# Minibinder variants against a Chitinophaga EthD family reductase

The target is an EthD family reductase from Chitinophaga.

Target sequence: MKTTLSLVLLSIGFLFSCQQQPPAVSSNSSVSVNSSDSTDSPVTRKGMIKVTILYPYSEGKHFDMHYYEHTHMPLVATLMGDSLKAVKIDKGIASGRPGEPLPFAAIGYLYFERLSAYENALAPYADTIRKDIAKYTDIIPVIQVSEVLQ

Starting binder sequence: MDKIEKLFKIIREVAEINPELRKEIFVILIQLFSVGNEEDLIKILKKAKEIIEEHRDEFPEELEEVEKLIQ

Structure prediction before any mutation:
């Protein structure tokens, strides 16, 4: 009987966690609808190239989210032109590990149809984009280029 | 002017003159965003030298510039 109270406490904890389930992040991808003639053509598809820009959290470093969202990433989009199919930006809110700081203050995502589209678009403007980073952060970004699988 | 900025200028010129090299220098462009110490910068510079050296008849001055940055 006393072990049943422990199970109830676990169930209550899971129910609280489940209340966070509906940030169906996929619904925020509805921006993709504007870049396609089809109602079922999401901006991000299997086989696309995804560039992930991770800004590791470190105590004492700064990250200006407003500049990043409203100045830096719009600049990147302008410079990448039609090659850039989608831009997404995440603000860190919690670590998945108890008692640990955020792994990342922010994460940016750039989507291209293929690797060559990213390569060709970046080459003329890489230094311009790099120099603008100092205007919003002293965090050294980590960049991964990935293939979208779903 | 720091070494990172100088290398960006060199590889941008190389990619403009010989677009076929854009794929070969692409990794360098990405790595320059994330370089945080001199040791990693020297590794990147040596890779840039290796790429340009295969085309030294097109880029003799650029090769010399990269070699100076490594020193």
């Amino acid at each position: 009987m006393k072990t049943t109270l422990s199970l109830v406490l676990l169930s209550i904890g899971f129910l609280f966690s489940c209340q966070q389930q509906p940030p169906a992040v996929s619904s925020n991808s509805s921006v993709s609808v504007n870049s396609s003639d089809s109602t079922d053509s999401p901006v991000t598809r299997k086989g696309m190239i995804k560039v992930t820009i991770l800004y590791p959290y470190s105590e004492g470093k700064h990250f200006d989210m407003h500049y990043y969202e409203h100045t830096h990433m719009p600049l990147v989009a302008t410079l990448m032109g039609d090659s850039l199919k989608a831009v997404k930006i995440d603000k860190g809110i919690a670590s998945g590990r108890p008692g640990e700081p955020l792994p990342f203050a922010a994460i940016g995502y750039l989507y291209f149809e293929r690797l060559s589209a990213y390569e060709n678009a970046l080459a003329p403007y890489a230094d311009t984009i790099r120099k603008d980073i100092a205007k919003y952060t002293d965090i050294i970004p980590v960049i991964q280029v990935s293939e979208v699988l779903q | 002017m720091d070494k990172i900025e100088k290398l960006f200028k060199i590889i941008r010129e190389v990619a403009e003159i010989n677009p076929e090299l854009r794929k070969e220098i692409f990794v360098i462009l990405i790595q320059l965003f994330s370089v945080g110490n001199e040791e990693d910068l020297i590794k990147i510079l040596k890779k840039a030298k290796e790429i340009i050296e295969e085309h030294r008849d097109e880029f003799p001055e650029e090769l010399e510039e990269v070699e100076k940055l490594i020193q």

All structures and changes in binding described here are computed predictions, and none has been measured.

## R12I

R12I, in the binder's first helix, is predicted to be harmless. R12 rests against the target's loop residue P124, whereas isoleucine only grazes the neighboring A123. The arginine contact seems dispensable in this setting, and the starting design remains the template.

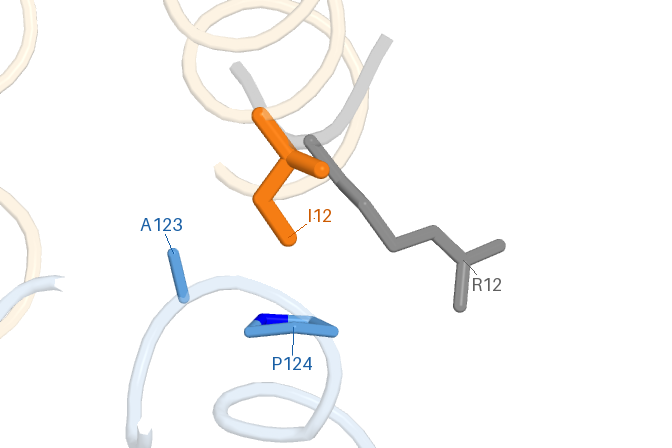
R12I beside target A123 and P124, with the old side chain in gray, the new one in orange and target residues in blue. These views use one predicted model apiece and draw its polar contacts as dashes; a bond that most other predictions lack is treated as absent in the text.

## F8K

With F8K, predicted affinity is much lower. In the template, F8 on the first helix lies across the target's helical residues A126, D127 and R130. The variant has no reliable docked structure, so its contacts are unknown. Lysine might pair with D127, but it gives up a hydrophobic surface and brings positive charge near R130, which could explain the loss.

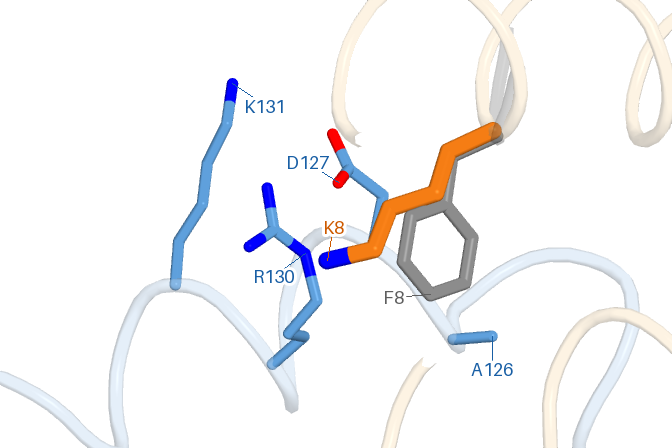
F8K laid onto the earlier design's pose, with target A126, D127, R130 and K131.

## F26N

F26N is predicted to be harmful. F26, on the binder's second helix, covers target L115, Y118 and E119, and without it the binder cannot be placed with confidence. A short, polar amide is probably a poor substitute for a ring against the leucine and tyrosine.

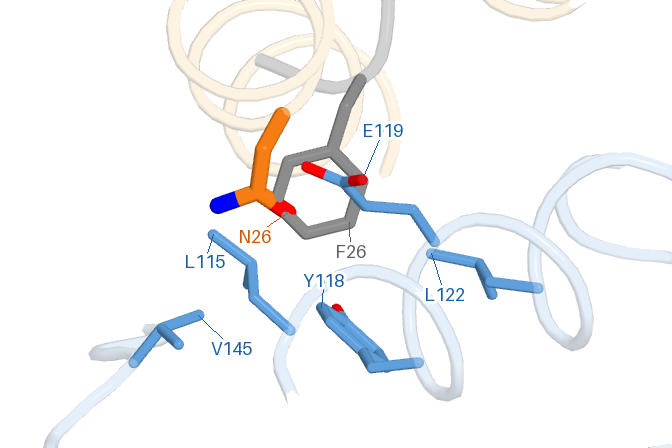
F26N near target L115, Y118, E119, L122 and V145.

## E5N and K23R

Together, E5N and K23R leave predicted affinity about the same. Binder E5 forms a salt bridge with target K131 but also sits close to the like-charged D127. Asparagine exchanges both for hydrogen bonds to R130 and K131, plausibly an even trade. On the second helix, R23 only brushes target E119, as K23 does. Neither mutation is kept.

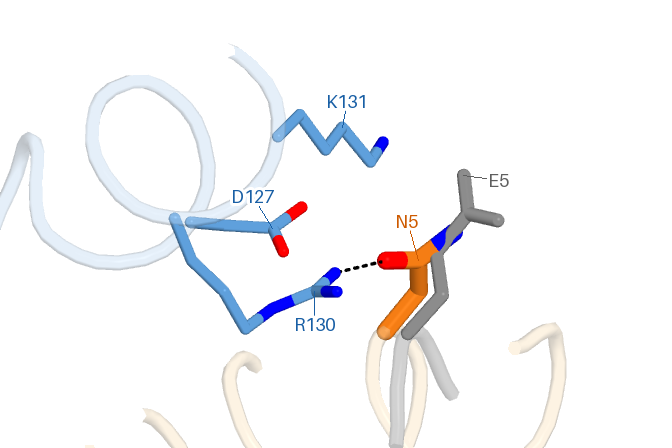
E5N with target D127, R130 and K131.

## K23E and F26E

Predicted affinity falls sharply with K23E and F26E, and no dependable pose emerges. In the template both positions lie by target E119, and F26 also covers L115 and Y118. The variant probably suffers both from lost hydrophobic packing and from acids facing an acid, though the two mutations cannot be judged separately.

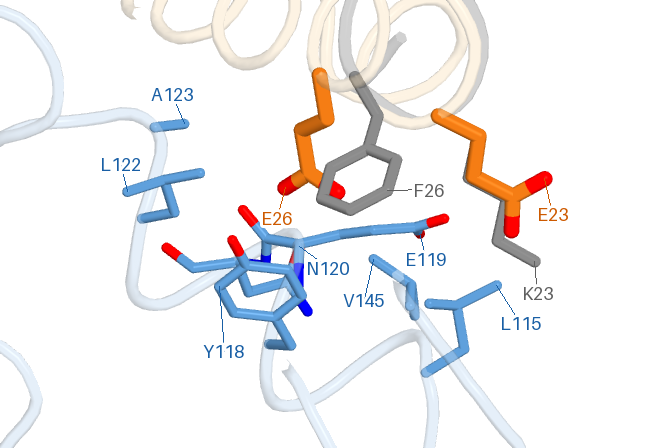
F26E and K23E laid onto the earlier design's pose, with target L115, Y118, E119, N120, L122, A123 and V145.

## F26A

F26A lowers predicted affinity and leaves the binding geometry uncertain. Alanine is nonpolar and favors helices, but is too short to stand in for the ring against target L115, Y118 and E119. Read alongside F26N, this suggests that the position needs hydrophobic bulk.

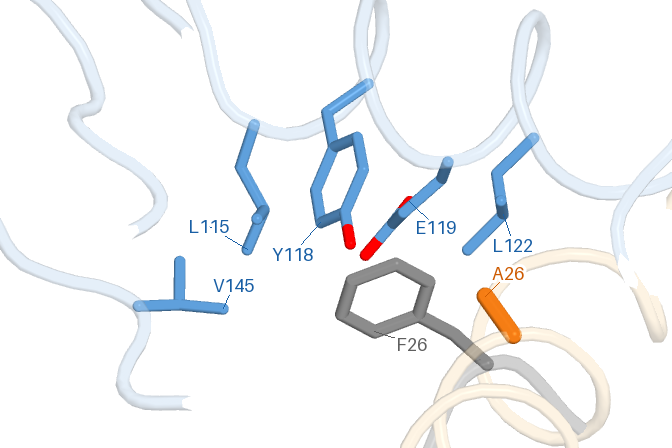
F26A laid onto the earlier design's pose, with target L115, Y118, E119, L122 and V145.

## R12E

Reversing a charge with R12E is predicted to be harmless. Glutamate makes only glancing contact with target A123 and P124, in place of arginine's packing on P124. Since isoleucine is also tolerated, charge at position 12 appears to matter little in this template, which stays unchanged.

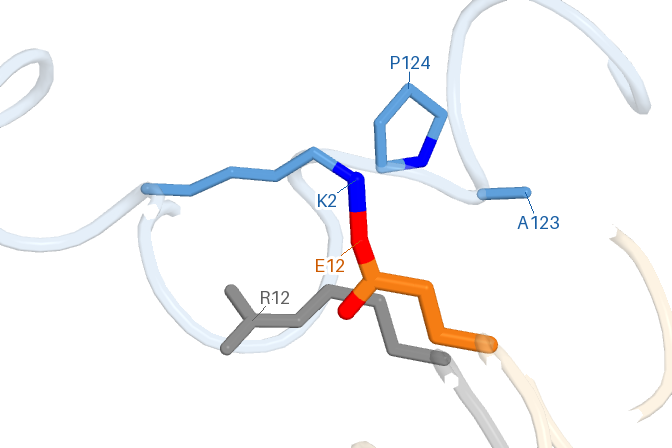
R12E with target K2, A123 and P124.

## E5V and L29D

The combination of E5V and L29D is predicted to be harmful, and its pose is unreliable. Valine cannot form the salt bridge that E5 makes with target K131. Aspartate puts a charge where L29, on the second helix, leans on the methyl group of target A123. Either could be responsible.

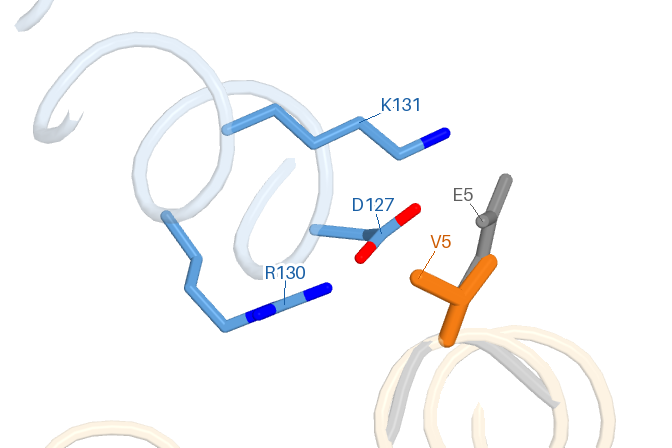
E5V laid onto the earlier design's pose, with target D127, R130 and K131.

## I30W

I30W gives lower predicted affinity. Binder I30 fits between Y118 on a target helix and I143 on a target strand, while the tryptophan variant yields no trustworthy placement. Both side chains are hydrophobic, so the likely problem is a large, rigid indole in a limited space.

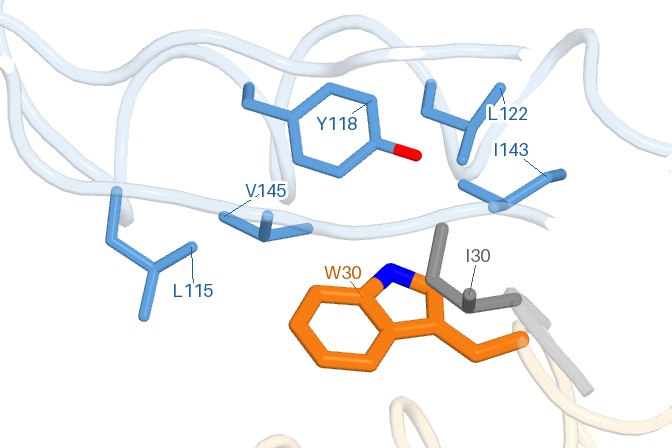
I30W among target L115, Y118, L122, I143 and V145.

## E5R and F8Y

Predicted affinity hardly moves with E5R and F8Y. Tyrosine preserves the ring's packing on target A126, D127 and R130. Arginine loses the salt bridge to target K131 and just skims D127, R130 and K131, suggesting that the bridge is not essential here. The pair is not carried forward.

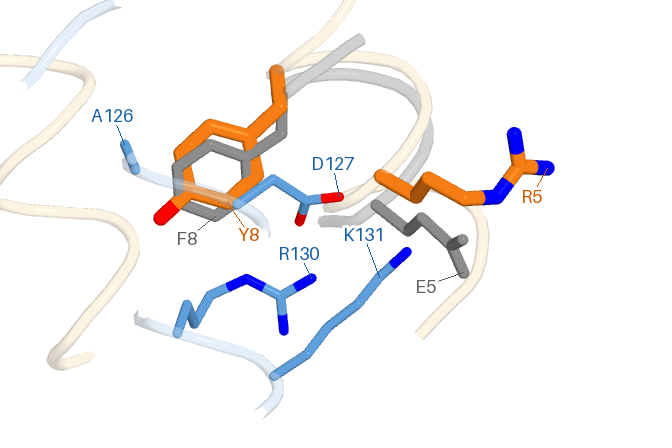
F8Y and E5R with target A126, D127, R130 and K131.

## K23H and I30M

K23H with I30M is predicted to be harmless. Histidine hydrogen-bonds to target E119, which lysine scarcely reaches. Methionine retains isoleucine's packing on Y118 and I143, perhaps because it can bend to fit, and binder L29 gains contact with target A126. The added contacts bring no clear benefit, so the template stands.

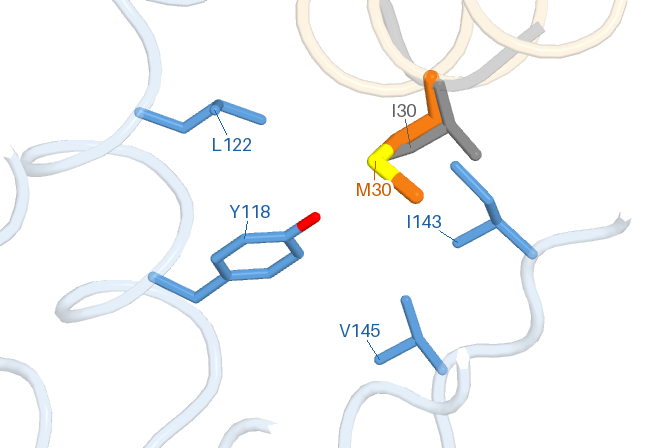
I30M with target Y118, L122, I143 and V145, the old binder laid onto the new pose.

## F8I

With F8I, predicted affinity is higher. Isoleucine packs only against target D127, giving up the ring's contacts with A126 and R130. Elsewhere, however, binder R12 gains a hydrogen bond to the backbone of target A123, and L29 reaches A126. A smaller side chain that is still hydrophobic may let the neighboring residues settle closer to the target helix. This variant becomes the template.

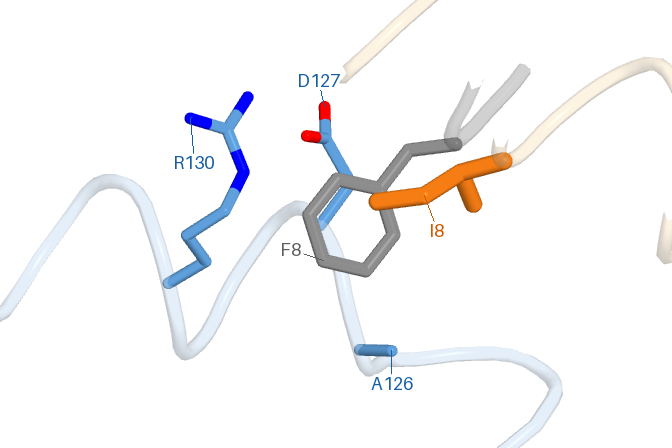
F8I with target A126, D127 and R130.

## E5N and I30M

On the F8I template, E5N and I30M are predicted to be very harmful, with no credible pose. The mutations remove E5's salt bridge to target K131 and replace the branched side chain against Y118 and I143. Each appeared earlier in a harmless pair, and the contacts do not explain the difference. Tolerance in one background may not transfer to another.

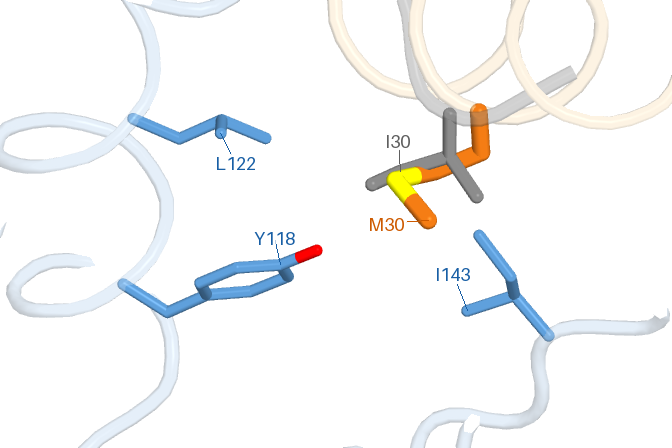
I30M with target Y118, L122 and I143.

## K23R

K23R alone is predicted to be helpful. Where lysine makes only faint contact with target E119, arginine forms a salt bridge with it and packs against both E119 and L115. Binder F26 also regains contact with L115. Arginine's reach and broad charged tip appear to suit an acid next to a hydrophobic patch.

The same mutation made no such bridge, and gave no gain, when paired with E5N in the starting design, so the benefit probably depends on context. K23R joins F8I in the template.

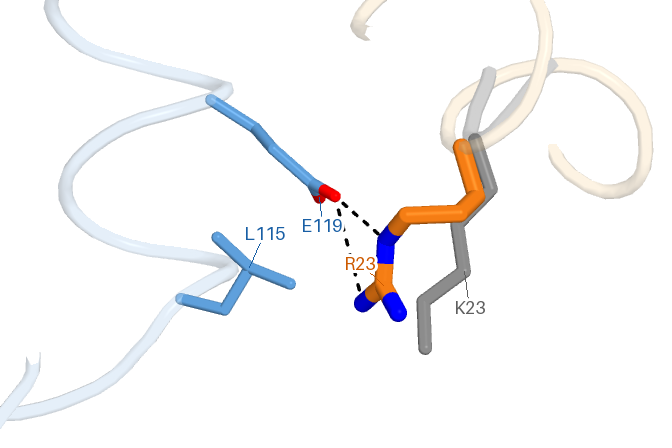
K23R with target L115 and E119.

## E5Q and F33M

Predicted affinity is lower with E5Q and F33M. Glutamine stays against target D127 and turns the K131 salt bridge into a hydrogen bond. On the second helix, F33 fills a site lined by target L122, A126, I129, R130, I133 and I143; methionine keeps A126, I129 and R130 but loses the rest. Binder S34 now packs on target P141 without the hydrogen bond to its backbone. Underfilling the hydrophobic site is a likely cause, although E5Q may contribute.

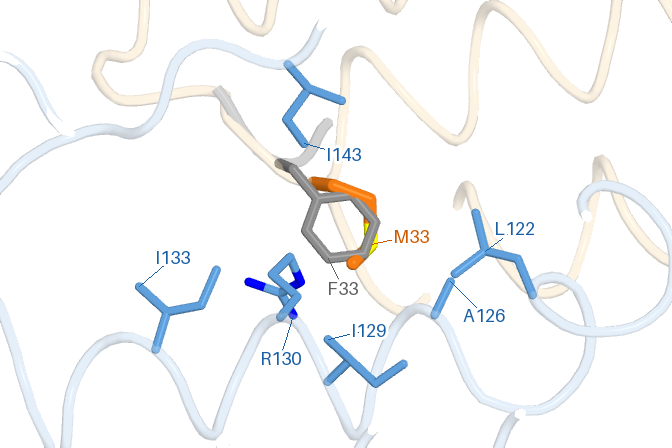
F33M among target L122, A126, I129, R130, I133 and I143.

## R12L and L29R

R12L with L29R is predicted to be harmful. Leucine has no stable contact with the target, losing R12's packing on A123 and P124 and its hydrogen bond to the A123 backbone. R29 supplies a bond to that backbone while keeping position 29's packing on A123. Yet binder D2 loses its salt bridge to target R130, I4 loses its packing there, and E5 is no longer close to D127. Moving the arginine between helices may shift the start of the binder away from the target.

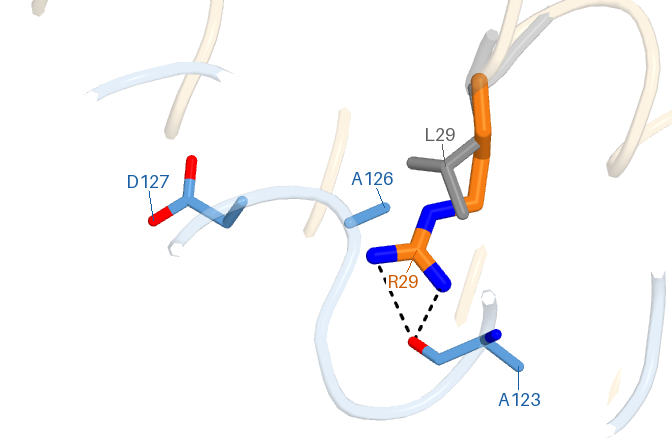
L29R with target A123, A126 and D127, the old binder laid onto the new pose.

## R22K and V27F

R22K and V27F, both on the second helix, raise predicted affinity. K22 hydrogen-bonds to target N120, which R22 only grazes. V27 has no lasting target contact, while the larger F27 lightly touches L115. The hydrogen bond, the extra nonpolar surface or both could account for the gain, and both mutations are kept.

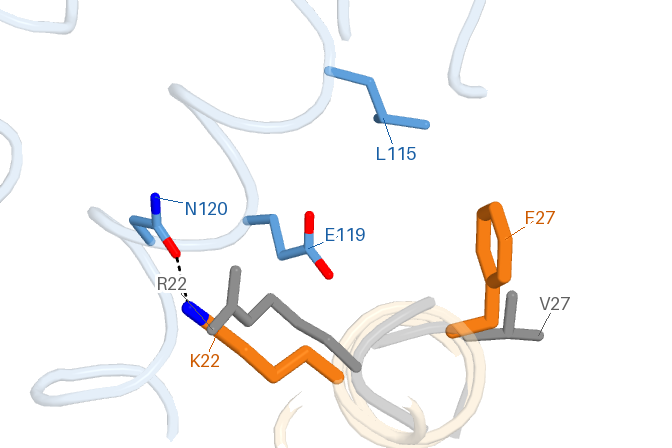
R22K and V27F with target L115, E119 and N120.

## The final design and what the target favors

The best design carries F8I, R22K, K23R and V27F. Its predicted affinity is much higher than that of the starting design, and its interface is modelled with confidence.

Final binder sequence: MDKIEKLIKIIREVAEINPELKREIFFILIQLFSVGNEEDLIKILKKAKEIIEEHRDEFPEELEEVEKLIQ

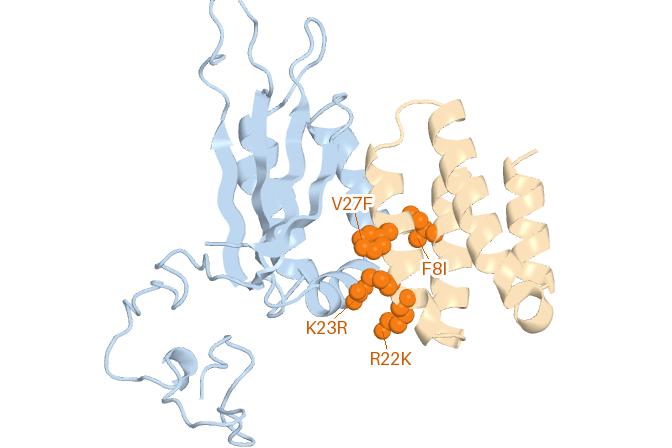
The whole final complex, with the target in pale blue, the binder in pale orange and side chains that differ from the start as orange spheres.

The predictions favor a hydrophobic core on the binder's second helix: F26 over target L115, Y118, E119 and L122, I30 against Y118 and I143, and F33 in the site between L122, I129, I133 and I143. Aromatic rings suit positions 26 and 33, while position 30 suits a medium-sized aliphatic residue. On the first helix, position 8 does best with isoleucine, although an aromatic ring is tolerated.

Around this core, the predictions favor R23 paired with target E119, and K22 bonded to N120 in combination with F27. The final design also retains backbone hydrogen bonds from binder R12 to target A123 and from S34 to P141, along with salt bridges from binder D2 to target R130 and from E5 to K131. Positions 5 and 12 accept changes in the starting design, but every variant that alters them after F8I fares worse, always alongside a second mutation.

The predictions argue against lysine at position 8, small or polar residues at 26 and tryptophan at 30. Acid at 23, charge at 29 and methionine at 33 also look risky, though each is tested only as part of a pair.